Target, a carboxymuconolactone decarboxylase-like domain-containing protein from Sordariomycetes: MARLPYPEPQAKGLNVLKQFAHTPATAKHWGSIGAAQFKDLELSNKNRELSILLSTSKFRSSYEFSHHVPVSTKEGVTDAQREVLAQAGKQKGFLAGKDGSGQLKDLFTQKERTLLVFLEAVIEGPEVDDKVFAGAKAELSDREIVELITLQGFYYTCSRMTTVLNIGLDSFAKPAKL

Starting design, a 64-residue minibinder: MTAEEIIKKLESSGIKNEDEFYDIFFKVFDKIIKENEGDDDKLSEKLFDMFDVFNEYWKKNFKN

A model of the two together, with the target as the first chain:
């Protein structure tokens, strides 16, 4: 049961989005940012979903991770990839360690590994060391780098919203173990 | 697409399983995105309506 009442009990949409109505100055803008991230990023749709799965795993949001199982599947994220990302939230530096020992080479492309290692460092921050950032610059555009930073920030907010307020899963979401 | 049009599409589709549900879900999702290019506020409103329709359809037709 959600810790706060829904401000408009008859409101439509996802449970997390209904709770943004408690902050009316920005609620509409949060929704518009969410929508824009699905249509106009330079990040490919698969890379967007890999990023969201890693972010929400690191933030320990079963709600957000579960909502992205079907869309990540549509965008070509495999069950094996999703499982590794689910595990990554359980341990600091998980992807950096696996990449450094060559354990991700058969599962992710080089660009995907670079993206995920960079994003893990951003999330665990606050700093990203020069070597990791140089790796990101070698594989990603400036726009992709900034999109990763803003994307994890948006999903941090949604992940905390759902966890702190005990927001229940929407009916069509596929439950995922975190 | 309007909520009413989505409801009619779902009722006429003969959906038998989760895979068919998600196939239609993402076809509608992609259509709404395309229809609302250049208007993020309108896109957000249309996606909210879509999610509500699909959520209610799932409740009626699939077990938790």
């Amino acid at each position: 049961m959600a810790r706060l009442p829904y401000p408009e009990p008859q409101a439509k949409g996802l449970n997390v989005l209904k709770q943004f109505a408690h902050t009316p100055a920005t609620a509409k803008h949060w929704g518009s940012i969410g929508a824009a991230q699905f249509k106009d990023l330079e990040l490919s749709n698969k890379n967007r979903e890999l990023s969201i799965l890693l972010s929400t795993s690191k933030f320990r949001s079963s709600y957000e991770f579960s909502h992205h199982v079907p869309v990540s599947t549509k965008e070509g994220v495999t069950d094996a990839q999703r499982e590794v990302l689910a595990q990554a939230g359980k341990q600091k530096g998980f992807l950096a360690g696996k990449d450094g020992s060559g354990q991700l080479k058969d599962l992710f492309t080089q660009k995907e590994r670079t993206l995920l290692v960079f994003l893990e460092a951003v999330i665990e921050g606050p700093e990203v060391d020069d070597k990791v950032f140089a790796g990101a610059k070698a594989e990603l555009s400036d726009r992709e780098i900034v999109e990763l930073i803003t994307l994890q920030g948006f999903y941090y907010t949604c992940s905390r919203m759902t966890t702190v307020l005990n927001i229940g899963l929407d009916s069509f979401a596929k439950p995922a173990k975190l | 697409m309007t909520a009413e049009e989505i409801i009619k599409k779902l009722e006429s589709s003969g959906i038998k399983n989760e895979d068919e549900f998600y196939d239609i879900f993402f076809k509608v999702f992609d259509k709404i995105i395309k229809e609302n290019e250049g208007d993020d506020d309108k896109l957000s409103e249309k996606l909210f309506d879509m999610f509500d329709v699909f959520n209610e359809y799932w409740k009626k037709n699939f077990k938790n």

The target site spans a stretch from Lys12 to Lys18, another from Lys28 to Asp40, a helical patch of Pro70, Val71 and Lys74, and a loop from Asp170 to Lys174. All structures and outcomes here are computed, with none measured. Each mutant is compared with the parent sequence, the best design so far. The first parent has no reliably modelled position on the target.

## Mutant 1

Asn55Tyr and Lys59Tyr, in the binder's third helix, leave predicted binding about the same. The binder still cannot be placed with confidence, and neither tyrosine is kept.

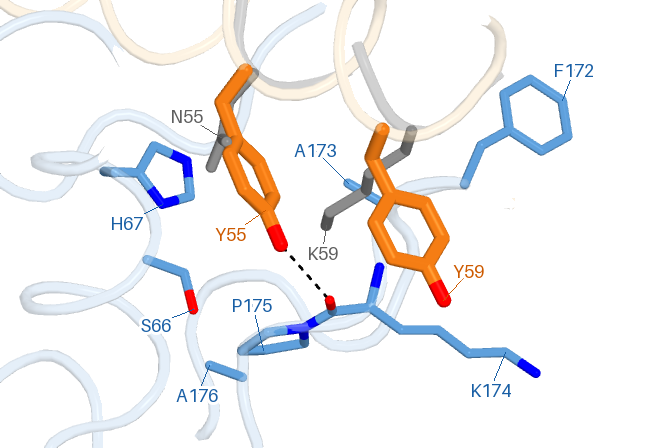
Asn55Tyr and Lys59Tyr near target Phe172 and Lys174, with the old binder overlaid on the new pose, old side chains gray, new ones orange and target residues blue. These views use one predicted model apiece and draw its polar contacts as dashes; the text follows the consensus of the predictions, so the two can differ.

## Mutant 2

Asn55Lys is expected to help, and is kept. The binder now has a defined pose. Its lysine forms a salt bridge with target Asp170, hydrogen-bonds to Asn15, makes a backbone hydrogen bond with Ser171 and lies against Phe172. A long, positive side chain probably supplies an anchor that asparagine and tyrosine do not, despite the like charge of target Lys18 nearby.

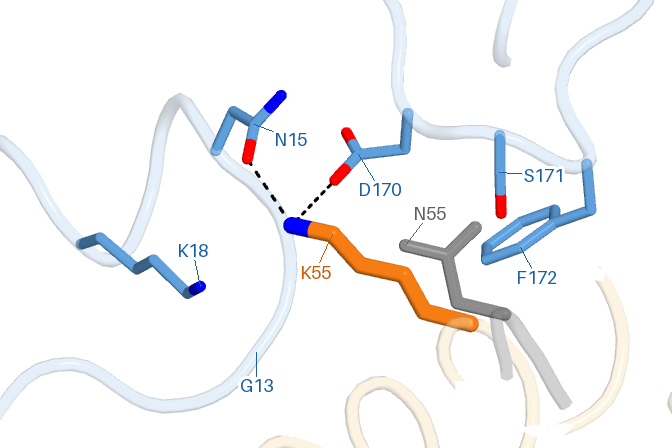
Asn55Lys among target Asn15, Lys18, Asp170, Ser171 and Phe172.

## Mutant 3

With Phe48Ala, Phe51Tyr and Trp58Tyr, the third helix changes again and the design is predicted to bind better. All three carry forward. Ala48 trades packing on target Lys12 and Leu17 for a backbone hydrogen bond with Gly13, whose backbone binder Lys55 also reaches. Tyr51 keeps target Gly13 and Leu14 but leaves Leu17, while Tyr58 stays against Ser171 and Phe172 without tryptophan's hydrogen bond. Less bulk may let the helix sit closer, though no single substitution can be credited.

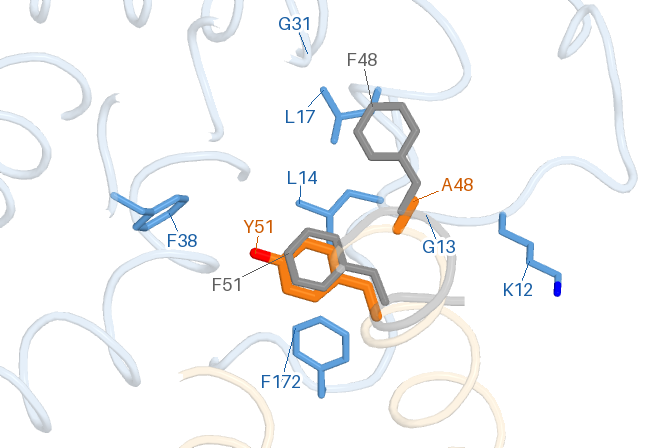
Phe48Ala and Phe51Tyr beside target Lys12, Gly13, Leu14 and Leu17.

## Mutant 4

Leu43Phe makes little predicted difference. The ring rests on target Ala35 and Lys39 just as leucine does, so leucine stays.

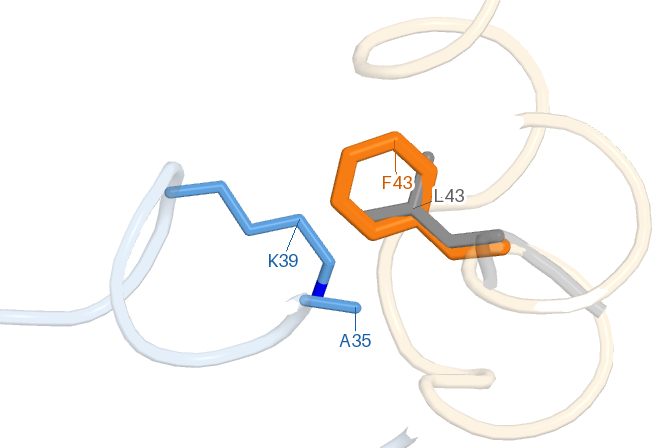
Leu43Phe against target Ala35 and Lys39.

## Mutant 5

Leu43Val is also expected to be neutral, and is dropped. Valine reaches the same target residues, although binder Ala48 loses its hydrogen bond. This third-helix position seems to accept hydrophobic side chains of varied size.

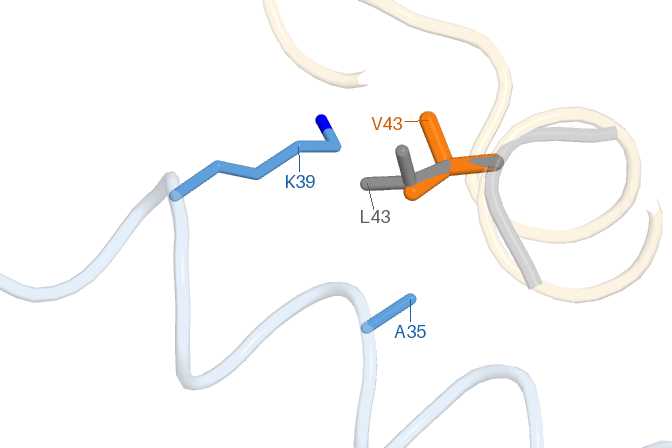
Leu43Val against target Ala35 and Lys39.

## Mutant 6

Glu45Asp is predicted to bind better and becomes the parent sequence. Glutamate has no consistent partner at this third-helix position, whereas aspartate forms a salt bridge with target Lys12. The shorter side chain may hold its charge in a better place. The gain comes even though binder Tyr22 leaves target Lys174 and Ala48 loses its hydrogen bond.

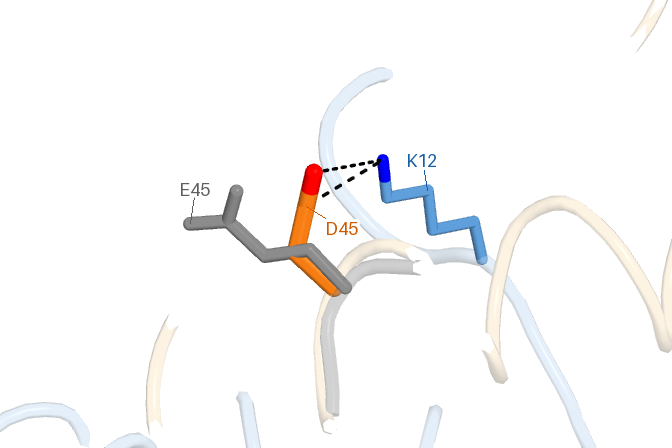
Glu45Asp beside target Lys12.

## Mutant 7

Together, Asp30Glu, Asp40Trp and Tyr58Ser are expected to hurt badly, and are discarded. In the parent sequence, binder Asp30 pairs with target Lys74, binder Asp40 pairs with target Lys39, and binder Tyr58 covers target Ser171 and Phe172. With all three altered, the model finds no dependable pose, so the blame cannot be divided.

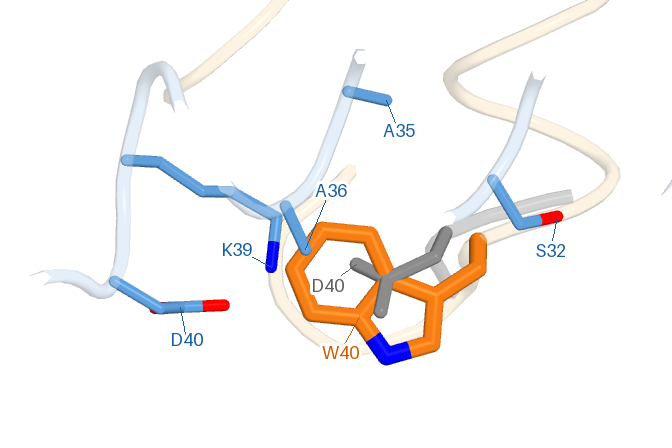
Asp40Trp near target Ser32, Ala36 and Lys39, with the mutant overlaid on the earlier pose.

## Mutant 8

Ile33Phe, in the second helix, is predicted to bind far worse. Isoleucine touches only target Lys39, while the ring also spreads over target Ala35, Ala36 and Asp40. Binder Asp40 loses its salt bridge to Lys39, and binder Asp30 switches there from target Lys74. The added bulk seems to disrupt the neighbouring charge pairs, and isoleucine stays.

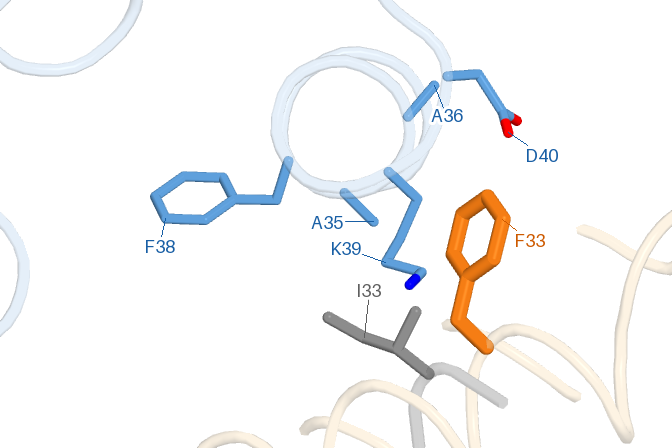
Ile33Phe among target Ala35, Ala36, Phe38, Lys39 and Asp40.

## Mutant 9

Glu18Asn with Lys59Ser has no clear predicted effect and is set aside. Asn18 gives up the salt bridge to target Lys174, and Ser59 only grazes target Ser171. A new hydrogen bond from binder Asn64 to the Ser171 backbone may compensate.

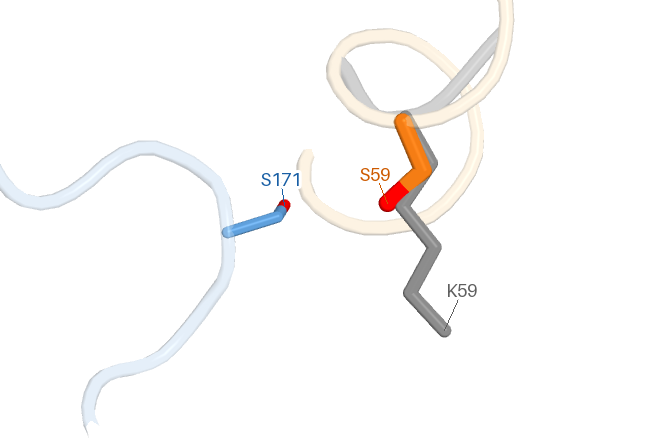
Lys59Ser beside target Ser171.

## Mutant 10

Ile33Glu is expected to hurt and is not kept. Glutamate merely brushes target Phe38 and Lys39, forming no salt bridge. Given mutant 8, this position appears to suit a moderately sized hydrophobic group lying along the lysine's side chain.

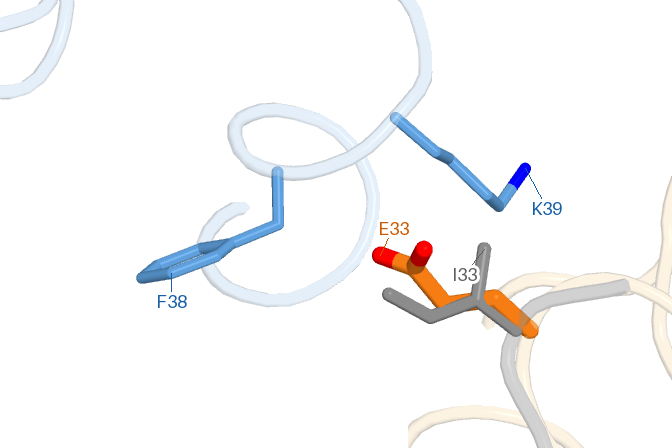
Ile33Glu near target Phe38 and Lys39.

## Mutant 11

Lys63Leu leaves the prediction essentially unchanged. Near the binder's C-terminus, leucine settles against target Ser171 where lysine has no lasting contact, but the parent sequence stands.

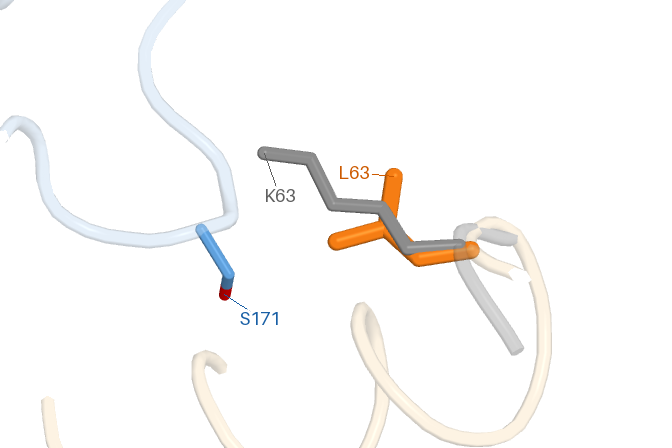
Lys63Leu beside target Ser171.

## Mutant 12

The mutant carrying Phe26Asn, Ile33Val and Asp45Glu is predicted to bind worse, and is dropped. Asn26, in the second helix, keeps target Lys74 but loses the ring's hydrophobic contact with Pro70 and Val71. Val33 still touches target Lys39. Glu45 forfeits the salt bridge to target Lys12, undoing mutant 6, so the decline cannot be pinned on position 26 alone.

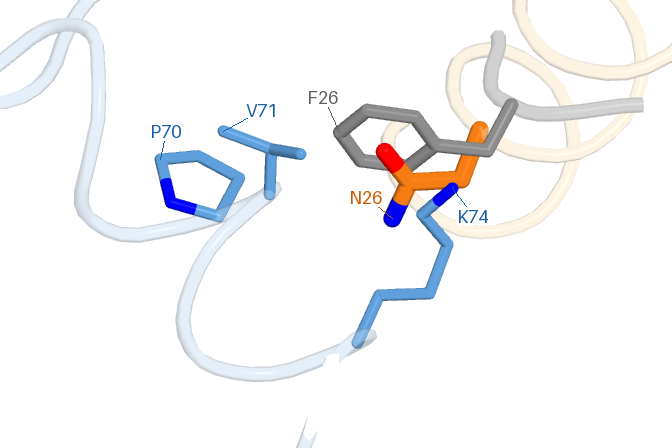
Phe26Asn against target Pro70, Val71 and Lys74.

## Mutant 13

Glu37Pro and Ser44Ala are expected to help, and both join the parent sequence. In the loop before the third helix, Pro37 makes a backbone hydrogen bond with target Lys39, where glutamate has no regular contact. Ala44 stays against target Gly31 without serine's hydrogen bond. A stiffer loop or alanine's preference for helices could contribute, but the two are not tested apart.

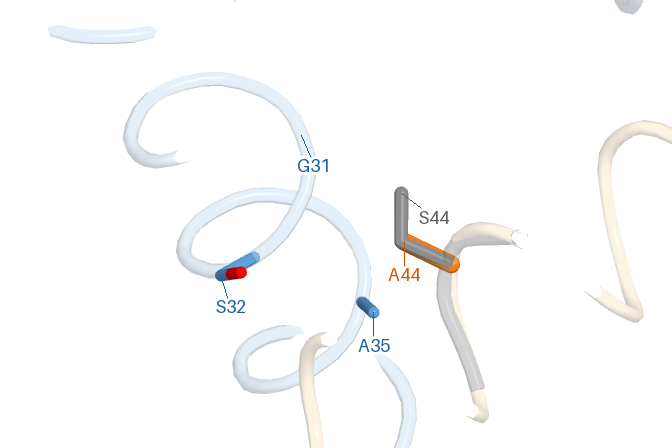
Ser44Ala facing target Gly31, Ser32 and Ala35.

## Mutant 14

Combining Glu18Asp, Asp41Glu and Lys63Leu gives a design predicted to bind better, and all are retained. Asp18 preserves the salt bridge to target Lys174. Glu41 preserves the one to target Lys28 but loses a hydrogen bond to Ser32. Leu63, neutral alone earlier, touches target Ser171 as lysine does in this parent. The benefit may be indirect, since binder Tyr22 gains contact with target Phe172 and binder Tyr58 gains a hydrogen bond to Lys174.

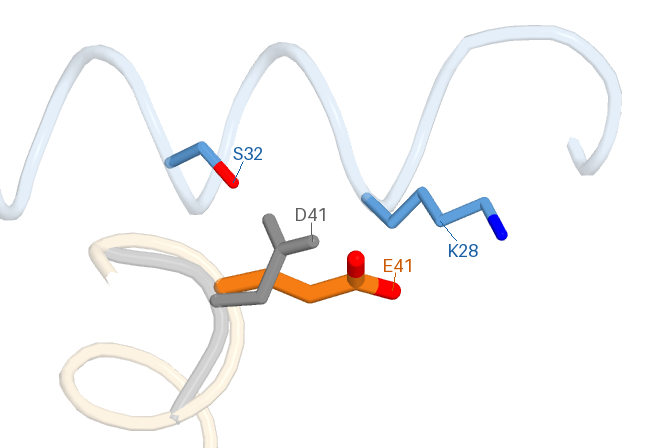
Asp41Glu beside target Lys28 and Ser32.

## Mutant 15

Tyr51Arg is expected to hurt, so tyrosine stays. In this parent the ring covers target Gly13, Leu14 and Leu17, while arginine reaches only Leu14. Binder Glu41 also loses its salt bridge with target Lys28. This nonpolar patch probably prefers a ring, whether phenylalanine or tyrosine, to a flexible charged group.

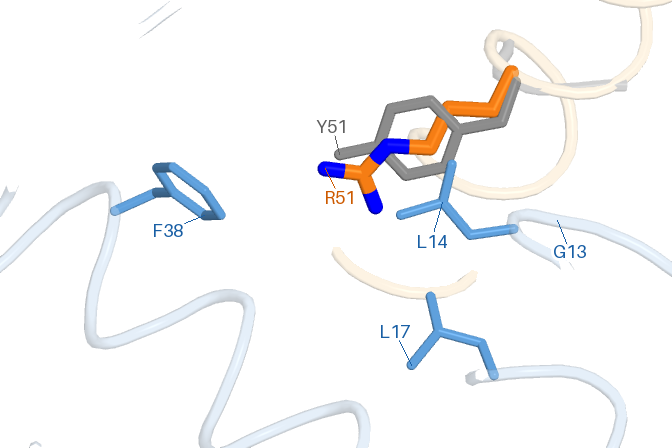
Tyr51Arg near target Gly13, Leu14 and Leu17.

## Mutant 16

Predicted binding is far worse with Ala44Thr and Asp52Ser, and neither is kept. Thr44 adds a hydrogen bond to the backbone of target Gly31, and Ser52 keeps aspartate's contacts with target Lys12 and Gly13. Elsewhere, binder Pro37 and Tyr58 lose their hydrogen bonds while Ala48 regains one. The contacts explain little of so large a drop. Crowding by threonine or lost charge near Lys12 might be responsible.

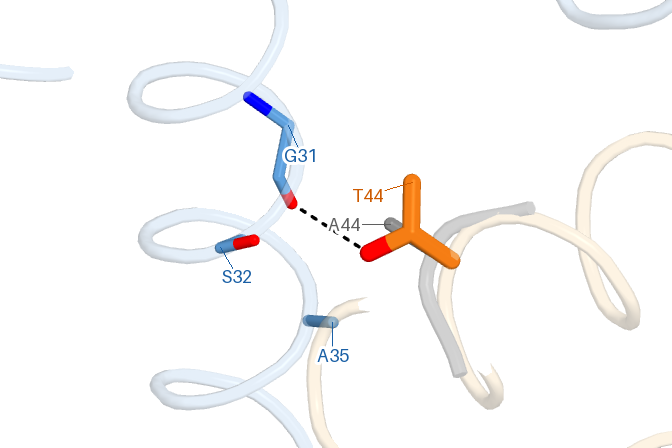
Ala44Thr facing target Gly31, Ser32 and Ala35.

## Mutant 17

Phe21Trp, in the second helix, is predicted to bind worse and is discarded. Both rings contact target Phe172, but with tryptophan, binder Tyr22 no longer does. The larger ring may crowd its neighbour out.

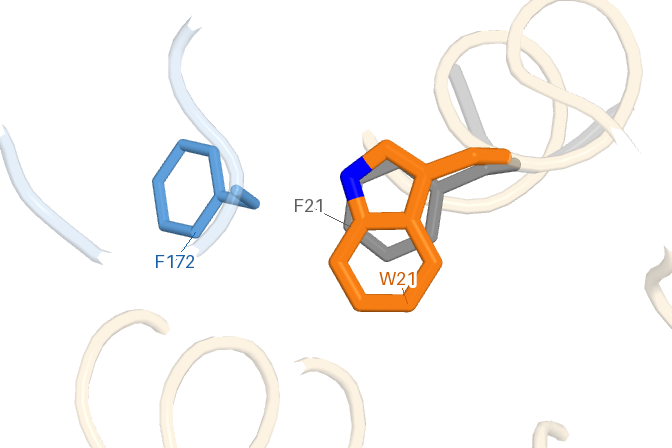
Phe21Trp against target Phe172.

## What the target favors

Mutant 14 is the best design overall, with a confidently modelled interface and far better predicted binding than the start.

Final sequence: MTAEEIIKKLESSGIKNDDEFYDIFFKVFDKIIKENPGDDEKLADKLADMYDVFKEYYKKNFLN

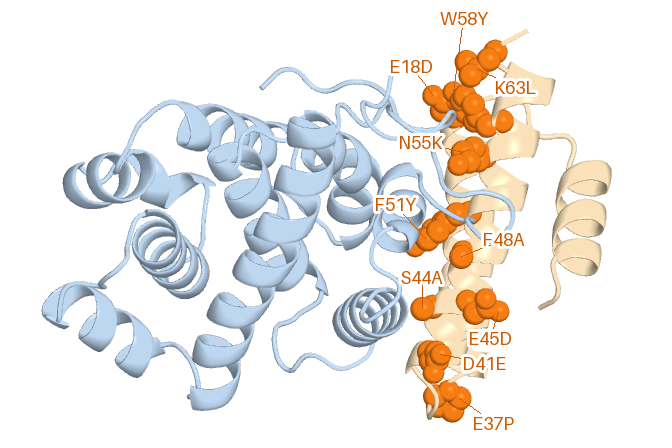
The final complex, with the target pale blue, the binder pale orange and side chains that differ from the start as orange spheres.

The predictions favor lysine at binder position 55, bridging target Asn15 and Asp170. They also favor aromatic cover of the nonpolar patches. Binder Phe21, Tyr22, Phe25 and Tyr58 surround target Phe172, binder Phe26 covers target Pro70 and Val71, binder Phe29 meets target Phe38, and binder Tyr51 lies over target Leu14 and Leu17. Of these, only positions 21 and 51 are tested alone.

Acidic side chains answer the target's lysines: binder Asp45 and Asp49 at Lys12, Glu41 at Lys28, Asp40 at Lys39, Asp30 at Lys74 and Asp18 at Lys174. The evidence is clearest at position 45, where aspartate is favored over glutamate. The pairing at position 18 may be dispensable.

The best-scoring design also has isoleucine at 33, proline at 37 and alanine at 44 and 48, while position 43 tolerates several hydrophobic residues. The predictions argue against a ring or an acid at 33, tryptophan at 21, arginine at 51, and threonine at 44 combined with serine at 52. Extra contacts are no guarantee of better predicted binding, particularly when a larger side chain displaces those its neighbours already make.